Interviewer: The target is bacterial 2,3,4,5-tetrahydropyridine-2,6-dicarboxylate N-succinyltransferase: MVREDFNKAGFRYVPNAVIRKSAFVAKNAVVMPSFINIGAYVDEGTMVDTWATVGSCAQIGKNVHLSGGVGIGGVLEPLQASPTIIEDNCFIGARSEIVEGVIVEQNSVISMGVYMVKVRGYMIEKKMR

The starting antibody Fv, numbered sequentially along each chain, is: VH: EVQLVESGGGLVQPGGSLRLSCAASGFPDDNYSIHWVRQAPGKGLEWIGEILVSKGETNVHEKFKDRFTISVDKAKNSAYLQMNSLRAEDTAVYYCTREDLNDVFNFGLDVWGQGTLVTVSS VL: DIQLTQSPSSLSASVGDRVTITCRASESVSINRIQLLQWYQQKPGKAPKLLIYAASILESGVPSRFSGSGSGTDFTLTISSLQPEDFATYYCQQAKSYITFGQGTKLEIK

The predicted pose of the binder on its target:
């Protein structure tokens, strides 16, 4: 099910955005045409830009910029995996992918075209060619 | 053209220390990690740890953390393995090898040095 | 640590044979559908050489007779028509939790 009544939520909505019914989007967020999945949390002032995807149960902090085409990983496997977390004031460059279970610490700037994954106990930025 | 060359191996007494060097050349950028892998005579491959060259962050297997340290000197394009409190079971060929961080799908070790032999013996 | 068990530990084969080597992981080596599983060839006195990464992708310059398959915990390296230069020891390796290698499979000439 998708949400159909956005006026009472206090965030800005543009046609063709899809927000699943159990997702939360805080006031003063801006949601461009994009997809926000089940259990995702998008906090105050965050911009979810065109064609960004916020995966299931992902937690997006305040004043985050998810640039065009950004993918934020969901919680699919394993069942007990930690959610993907983007902390406050982060800027995620266009077409970057933040893989499930990654935590992007507050005030980070992630370049465009980056594949960010946690392996062997810490973050590795793989660059797309 | 891209190369890794290990040096610093040799004969050392138990309890001694040794520093291995891994000189990198021909690499187009610093977006890679250097791993240390050893192989005891007639045995398989054993990973020791890694260092992300650009940031200097290390990840060393718990088995070695108390005795082995990995570092990098970017000015010399070199990584180092400092080994302390050496034991007979540390006798092995030590390789340095690269993981290229410019390839999204490739988590393999695609460039290997020739190896340097460390012998720990009385 | 994720343990990798290769089977068989050794085998003898003739030039032209089809050879299959398996690698079983004690837990999944997958992240976001990418298999963090590699195969290496090592000849005596030489460093290992990367053959396959992501379970099934051939490293540049590796002959097409090598192929890899599998996902999660069960993986296979296949050599479709064995050549004289293929007699070596083969290792699987995972990169998800630390790095571990299989114990190796020695492929000998019959």
């Amino acid at each position: 099910m998708v949400r159909e009544d956005f006026n009472k939520a206090g965030f800005r909505y543009v046609p063709n955005a899809v927000i699943r019914k159990s997702a939360f989007v805080a006031k003063n967020a801006v949601v461009m045409p994009s997809f926000i999945n089940i259990g995702a949390y998008v906090d105050e002032g965050t911009m979810v830009d065109t064609w960004a995807t916020v995966g299931s149960c992902a937690q997006i902090g305040k004043n985050v910029h998810l640039s065009g085409g950004v993918g934020i990983g969901g919680v699919l496997e394993p069942l007990q995996a930690s959610p993907t977390i983007i902390e406050d004031n982060c800027f995620i460059g266009a077409r970057s992918e933040i893989v499930e279970g990654v935590i992007v610490e507050q005030n980070s700037v992630i370049s465009m075209g980056v594949y960010m994954v946690k392996v062997r106990g810490y973050m590795i930025e793989k660059k797309m060619r | 053209e891209v190369q890794l060359v290990e040096s610093g191996g040799g004969l050392v007494q138990p309890g001694g220390s040794l520093r291995l060097s891994c000189a990198a050349s021909g690499f187009p950028d610093d977006n890679y990690s250097i791993h240390w892998v050893r192989q005891a005579p007639g045995k398989g491959l054993e990973w020791i740890g890694e260092i992300l060259v650009s940031k200097g962050e290390t990840n060393v297997h718990e088995k070695f953390k108390d005795r082995f340290t990995i570092s990098v000197d970017k000015a010399k394009n070199s990584a180092y393995l400092q080994m302390n409190s050496l034991r007979a079971e540390d006798t092995a060929v030590y390789y340095c090898t690269r993981e290229d961080l410019n390839d999204v799908f490739n988590f393999g070790l695609d460039v290997w040095g020739q190896g340097t032999l460390v012998t720990v013996s009385s | 640590d994720i343990q990798l068990t290769q089977s068989p530990s050794s085998l003898s084969a003739s030039v032209g044979d089809r050879v299959t080597i398996t690698c079983r992981a004690s837990e999944s080596v997958s992240i976001n559908r990418i298999q963090l599983l590699q195969w290496y060839q090592q000849k005596p006195g030489k460093a290992p050489k990367l053959l396959i990464y992501a379970a099934s992708i051939l490293e540049s310059g590796v002959p097409s007779r090598f192929s890899g398959s599998g996902s999660g915990t069960d993986f296979t390296l296949t050599i479709s028509s064995l050549q004289p230069e293929d007699f070596a020891t083969y290792y699987c390796q995972q990169a998800k939790s630390y790095i571990t290698f299989g114990q190796g499979t020695k492929l000998e000439i019959k």

Designer: Every structure and effect described here is a computational prediction, not a measurement.

Interviewer: What does isoleucine in place of heavy-chain Leu52, in CDR-H2, do?

Designer: The modelled interface is essentially unchanged. Both side chains are hydrophobic, equal in size and rest against target Tyr122, so the different branching seems unimportant. The starting design remains the baseline.

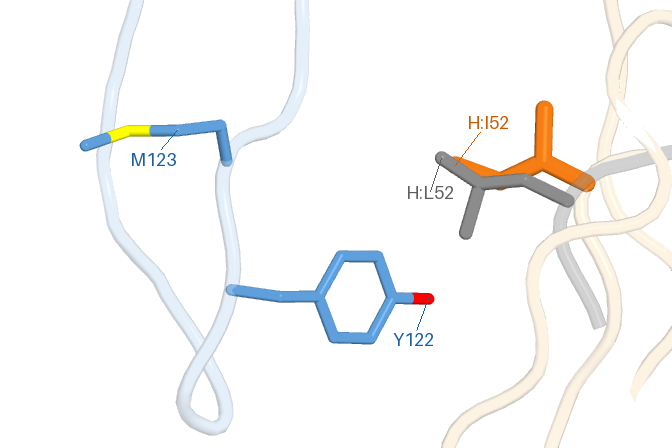
Isoleucine (orange) in place of heavy-chain Leu52 (gray), with target Tyr122 and Met123 (blue). The close-ups each come from a single predicted structure, whose polar contacts are dashed; the text goes by what most predictions agree on, which may be fewer bonds.

Interviewer: And phenylalanine in place of light-chain Leu36, in CDR-L1?

Designer: It underperforms in silico, so leucine stays. Leucine lies against target Val119. The ring may be too bulky there, but its position cannot be predicted reliably enough to tell.

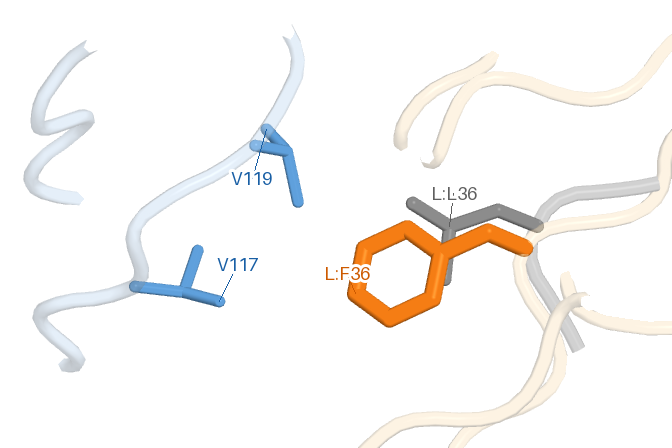
Phenylalanine in place of light-chain Leu36, with target Val117 and Val119.

Interviewer: What about leucine in place of light-chain Lys96, in CDR-L3?

Designer: It is predicted to improve binding greatly and becomes the baseline. Both residues make a backbone-to-backbone hydrogen bond with target Arg120. Elsewhere, heavy-chain Asp103 gains a backbone hydrogen bond to target Lys126. Removing a positive charge near the arginine may help, but the contacts do not explain so large a gain.

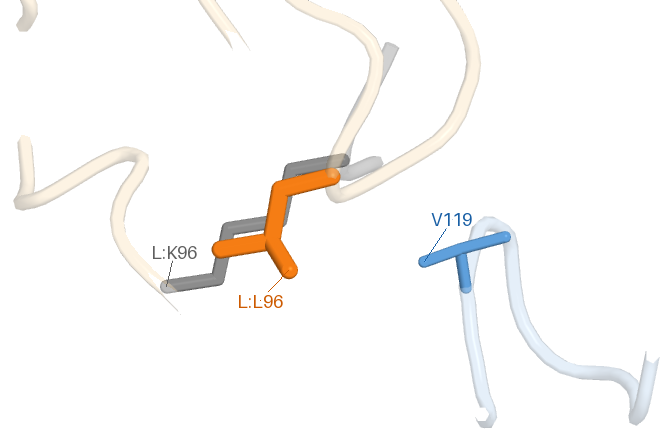
Leucine in place of light-chain Lys96, with target Val119.

Interviewer: How does tyrosine fare in place of heavy-chain Leu101, in CDR-H3?

Designer: The modelled interface deteriorates, and the mutation is dropped. Tyrosine keeps leucine's packing against target Lys126 and its backbone bond with Lys127, and also reaches Ile124. Heavy-chain Asp103 loses its new bond, though, so accommodating the tyrosine may disturb the loop.

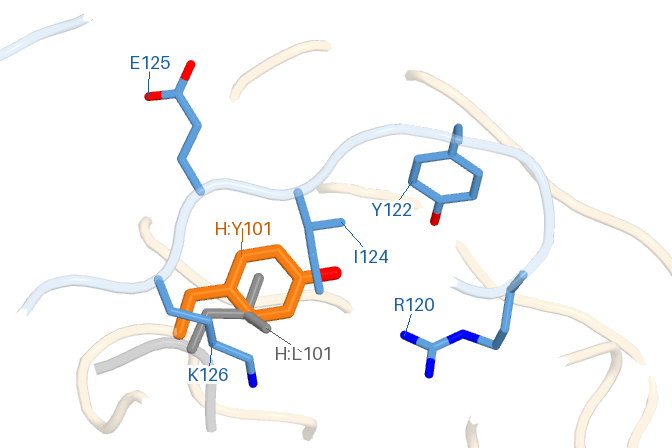
Tyrosine in place of heavy-chain Leu101, with target Arg120, Tyr122, Ile124, Glu125 and Lys126.

Interviewer: And asparagine in place of light-chain Ile31, in CDR-L1?

Designer: That is computed to be strongly unfavorable, so isoleucine stays. It nestles against target Val99 and Val117, whereas asparagine only grazes them and their neighbors. The heavy-chain Asp103 bond also disappears. Most likely, a polar amide is a poor cover for this hydrophobic patch.

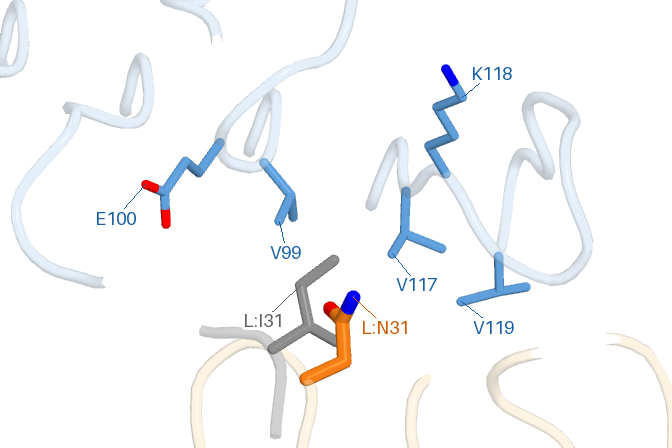
Asparagine in place of light-chain Ile31, with target Val99, Val117, Lys118 and Val119.

Interviewer: What happens with lysine in place of heavy-chain Glu57, in CDR-H2?

Designer: Predicted binding hardly moves, and the baseline stands. Either side chain leans on target Tyr122, suggesting that this contact tolerates either charge. Heavy-chain Lys55 loses a salt bridge with target Glu125 at no apparent net cost.

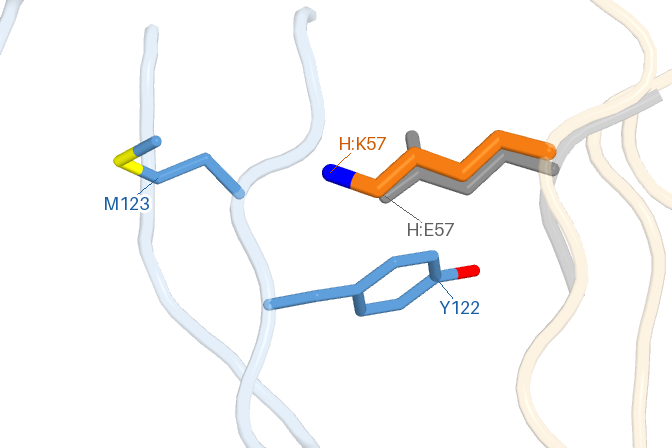
Lysine in place of heavy-chain Glu57, with target Tyr122 and Met123.

Interviewer: And next door, leucine in place of heavy-chain Thr58?

Designer: It is computed to be neutral and is not kept. Threonine only brushes target Tyr122, and leucine makes no lasting contact, so the position seems peripheral. Light-chain Asn32 also loses a backbone hydrogen bond to target Glu100.

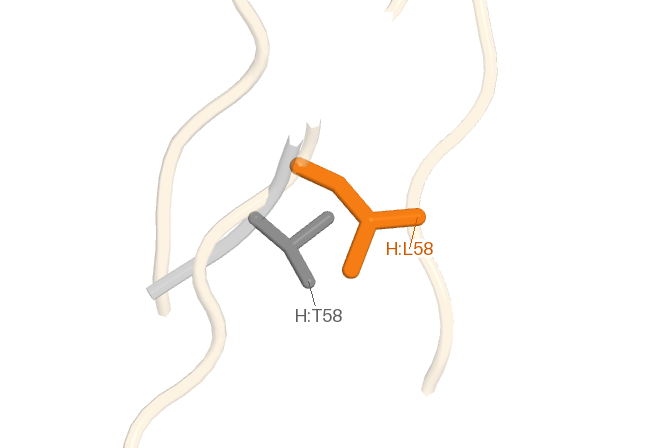
Leucine in place of heavy-chain Thr58, with no target residue near enough to show.

Interviewer: What does aspartate in place of light-chain Asn32, in CDR-L1, do?

Designer: It outperforms the baseline in silico and is carried forward. Aspartate keeps the contact with target Val99 and the hydrogen bond to Tyr115, and now packs against that tyrosine too. It gives up the backbone bond to target Glu100 and puts a negative charge near that acid. Perhaps the closer fit to the tyrosine outweighs the repulsion.

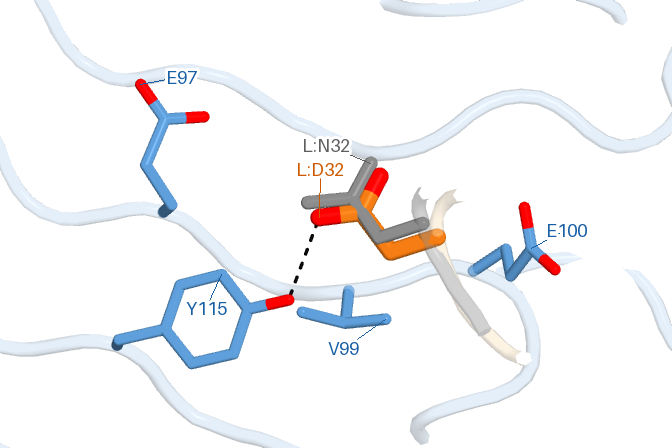
Aspartate in place of light-chain Asn32, with target Glu97, Val99, Glu100 and Tyr115.

Interviewer: This round pairs aspartate in place of heavy-chain Leu52 with asparagine in place of light-chain Asp32. What follows?

Designer: The pair is predicted to impair binding, so neither is kept. Heavy-chain Leu52 touches target Tyr122 and Ile124, while aspartate scarcely reaches the tyrosine. The light-chain asparagine keeps its hydrogen bond to target Tyr115 but loses the packing. Lost hydrophobic contact may matter, but undoing the previous gain could be enough, so the blame cannot be divided.

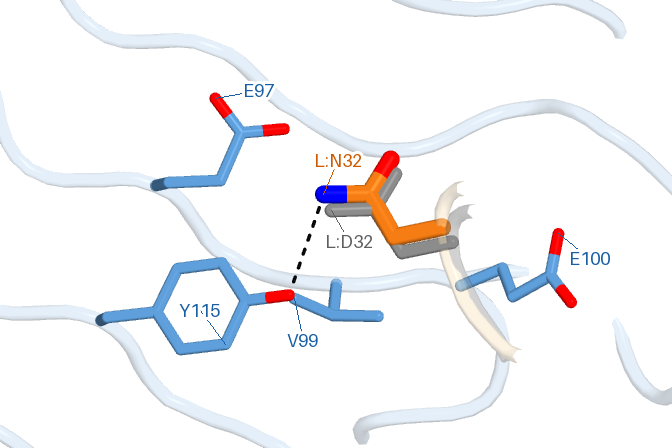
Asparagine in place of light-chain Asp32, with target Glu97, Val99, Glu100 and Tyr115.

Interviewer: How about proline in place of heavy-chain Val104, in CDR-H3?

Designer: It performs about the same in silico, and valine stays. Both small nonpolar residues sit against target Tyr115 and Met128. Light-chain Ile34 gains contact with that tyrosine, while heavy-chain Asp103 loses its bond to target Lys126, which suggests that bond is dispensable.

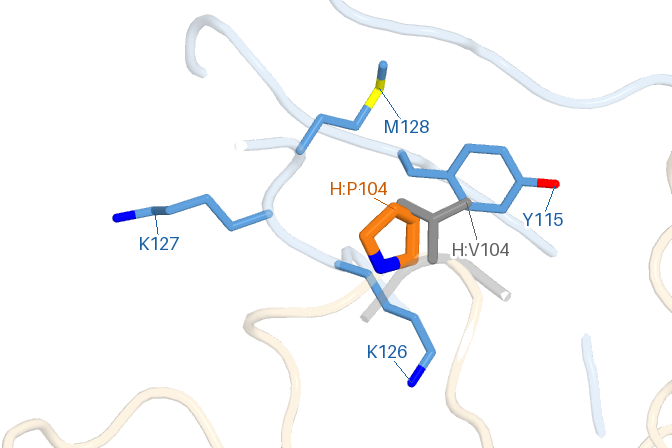
Proline in place of heavy-chain Val104, with target Tyr115, Lys126, Lys127 and Met128.

Interviewer: And lysine in place of heavy-chain Glu57 together with glutamine in place of heavy-chain Val104?

Designer: The modelled interface improves, and both join the baseline. Lysine retains the contact with target Tyr122. Glutamine preserves valine's packing, adds a backbone-to-backbone bond with target Lys127, and hydrogen-bonds to the backbone of Arg129. Nearby, heavy-chain Phe105 now meets that arginine, and heavy-chain Asp100 replaces Asp103 in bonding to target Lys126. Since the lysine alone is neutral on an earlier baseline, glutamine is the likelier contributor, but no round isolates it.

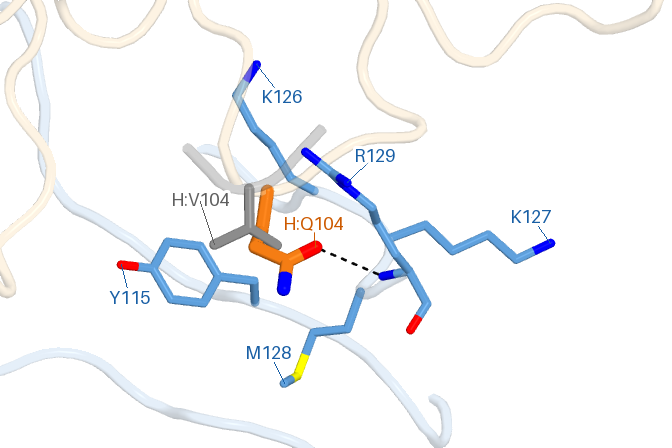
Glutamine in place of heavy-chain Val104, with target Tyr115, Lys127, Met128 and Arg129.

Interviewer: What about glutamate in place of heavy-chain Phe105, in the same loop?

Designer: Predicted binding stays level, and the baseline holds. Phenylalanine lies against target Arg129, whereas glutamate finds no stable partner despite its complementary charge. The ring's contact therefore seems to contribute little.

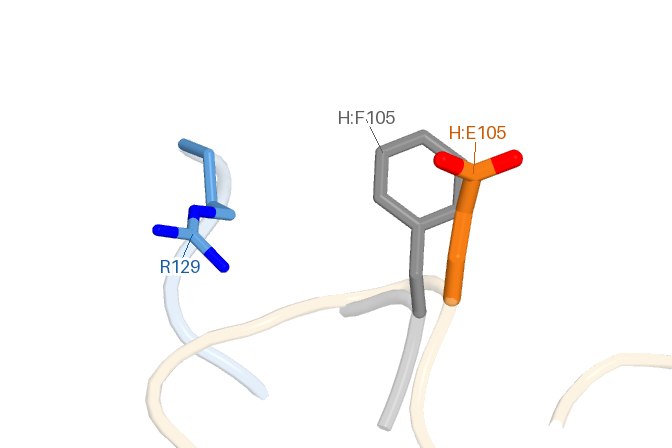
Glutamate in place of heavy-chain Phe105, with target Arg129.

Interviewer: And phenylalanine in place of heavy-chain Leu101?

Designer: It is computed to make little difference and is not adopted. It keeps leucine's contacts with target Lys126 and Lys127 and adds Ile124, while heavy-chain Glu50 stops packing against target Arg120. Tyrosine makes the same direct contacts, so its earlier penalty may come from the hydroxyl, although the baselines differ.

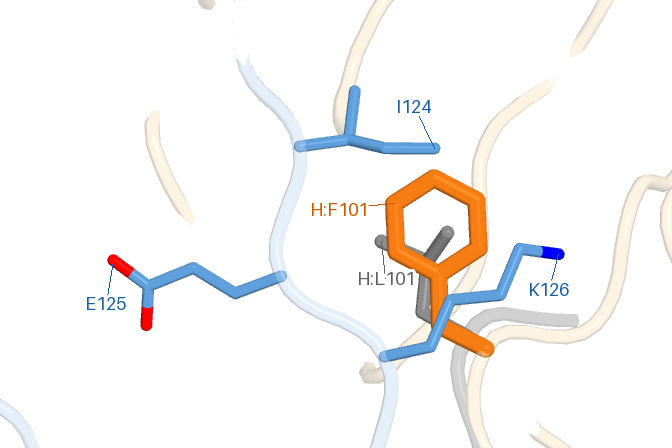
Phenylalanine in place of heavy-chain Leu101, with target Ile124, Glu125 and Lys126.

Interviewer: What does tryptophan in place of heavy-chain Leu101 do?

Designer: It underperforms in silico, so leucine remains. Tryptophan keeps leucine's contacts and adds target Ile124 and Glu125. However, heavy-chain Glu50, heavy-chain Phe107 and light-chain Ile31 lose their packing against target Arg120, Val119 and Val99, respectively. The large ring may gain local contact at the expense of the wider fit.

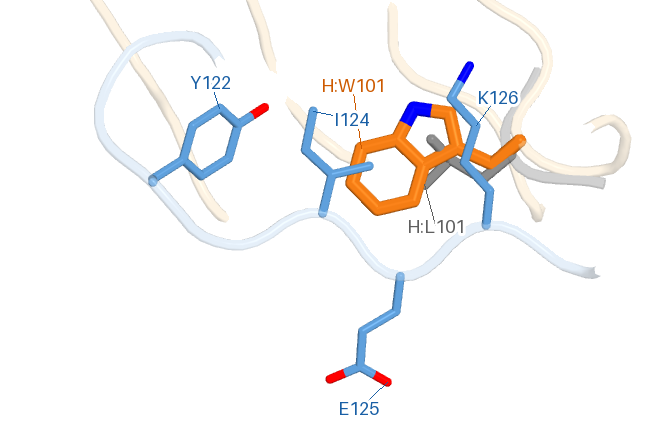
Tryptophan in place of heavy-chain Leu101, with target Tyr122, Ile124, Glu125 and Lys126.

Interviewer: Which design comes out best overall?

Designer: The one with light-chain Asp32 and Leu96 and heavy-chain Lys57 and Gln104. It far outperforms the start in silico, and its interface is confidently modelled. Its sequence is: VH: EVQLVESGGGLVQPGGSLRLSCAASGFPDDNYSIHWVRQAPGKGLEWIGEILVSKGKTNVHEKFKDRFTISVDKAKNSAYLQMNSLRAEDTAVYYCTREDLNDQFNFGLDVWGQGTLVTVSS VL: DIQLTQSPSSLSASVGDRVTITCRASESVSIDRIQLLQWYQQKPGKAPKLLIYAASILESGVPSRFSGSGSGTDFTLTISSLQPEDFATYYCQQALSYITFGQGTKLEIK

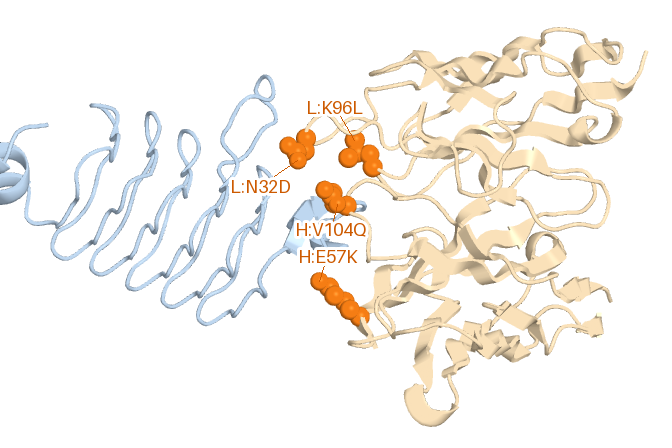
The whole complex, with the target pale blue, the antibody pale orange and the mutated side chains as orange spheres.

Interviewer: So what does this target want from a binder?

Designer: The predictions favor hydrophobic cover for target Val99, Val117 and Val119, supplied by light-chain Ile31 and heavy-chain Phe107. Acidic heavy-chain Glu50, Glu99 and Asp103 meet the target's basic Arg120, Lys126 and Arg129, though no round mutates those acids or Phe107.

They also favor leucine over lysine at light-chain 96, and aspartate at light-chain 32, against target Tyr115. Heavy-chain 52 accepts leucine or isoleucine against target Tyr122, and heavy-chain 101 accepts leucine or phenylalanine. Glutamine at heavy-chain 104, bonding to the target's backbone, is favored in combination with heavy-chain Lys57.

They argue against asparagine at light-chain 31 above all, and also against phenylalanine at light-chain 36, tyrosine or tryptophan at heavy-chain 101, and possibly aspartate at heavy-chain 52. A larger side chain that touches more of this target is not necessarily predicted to bind it better.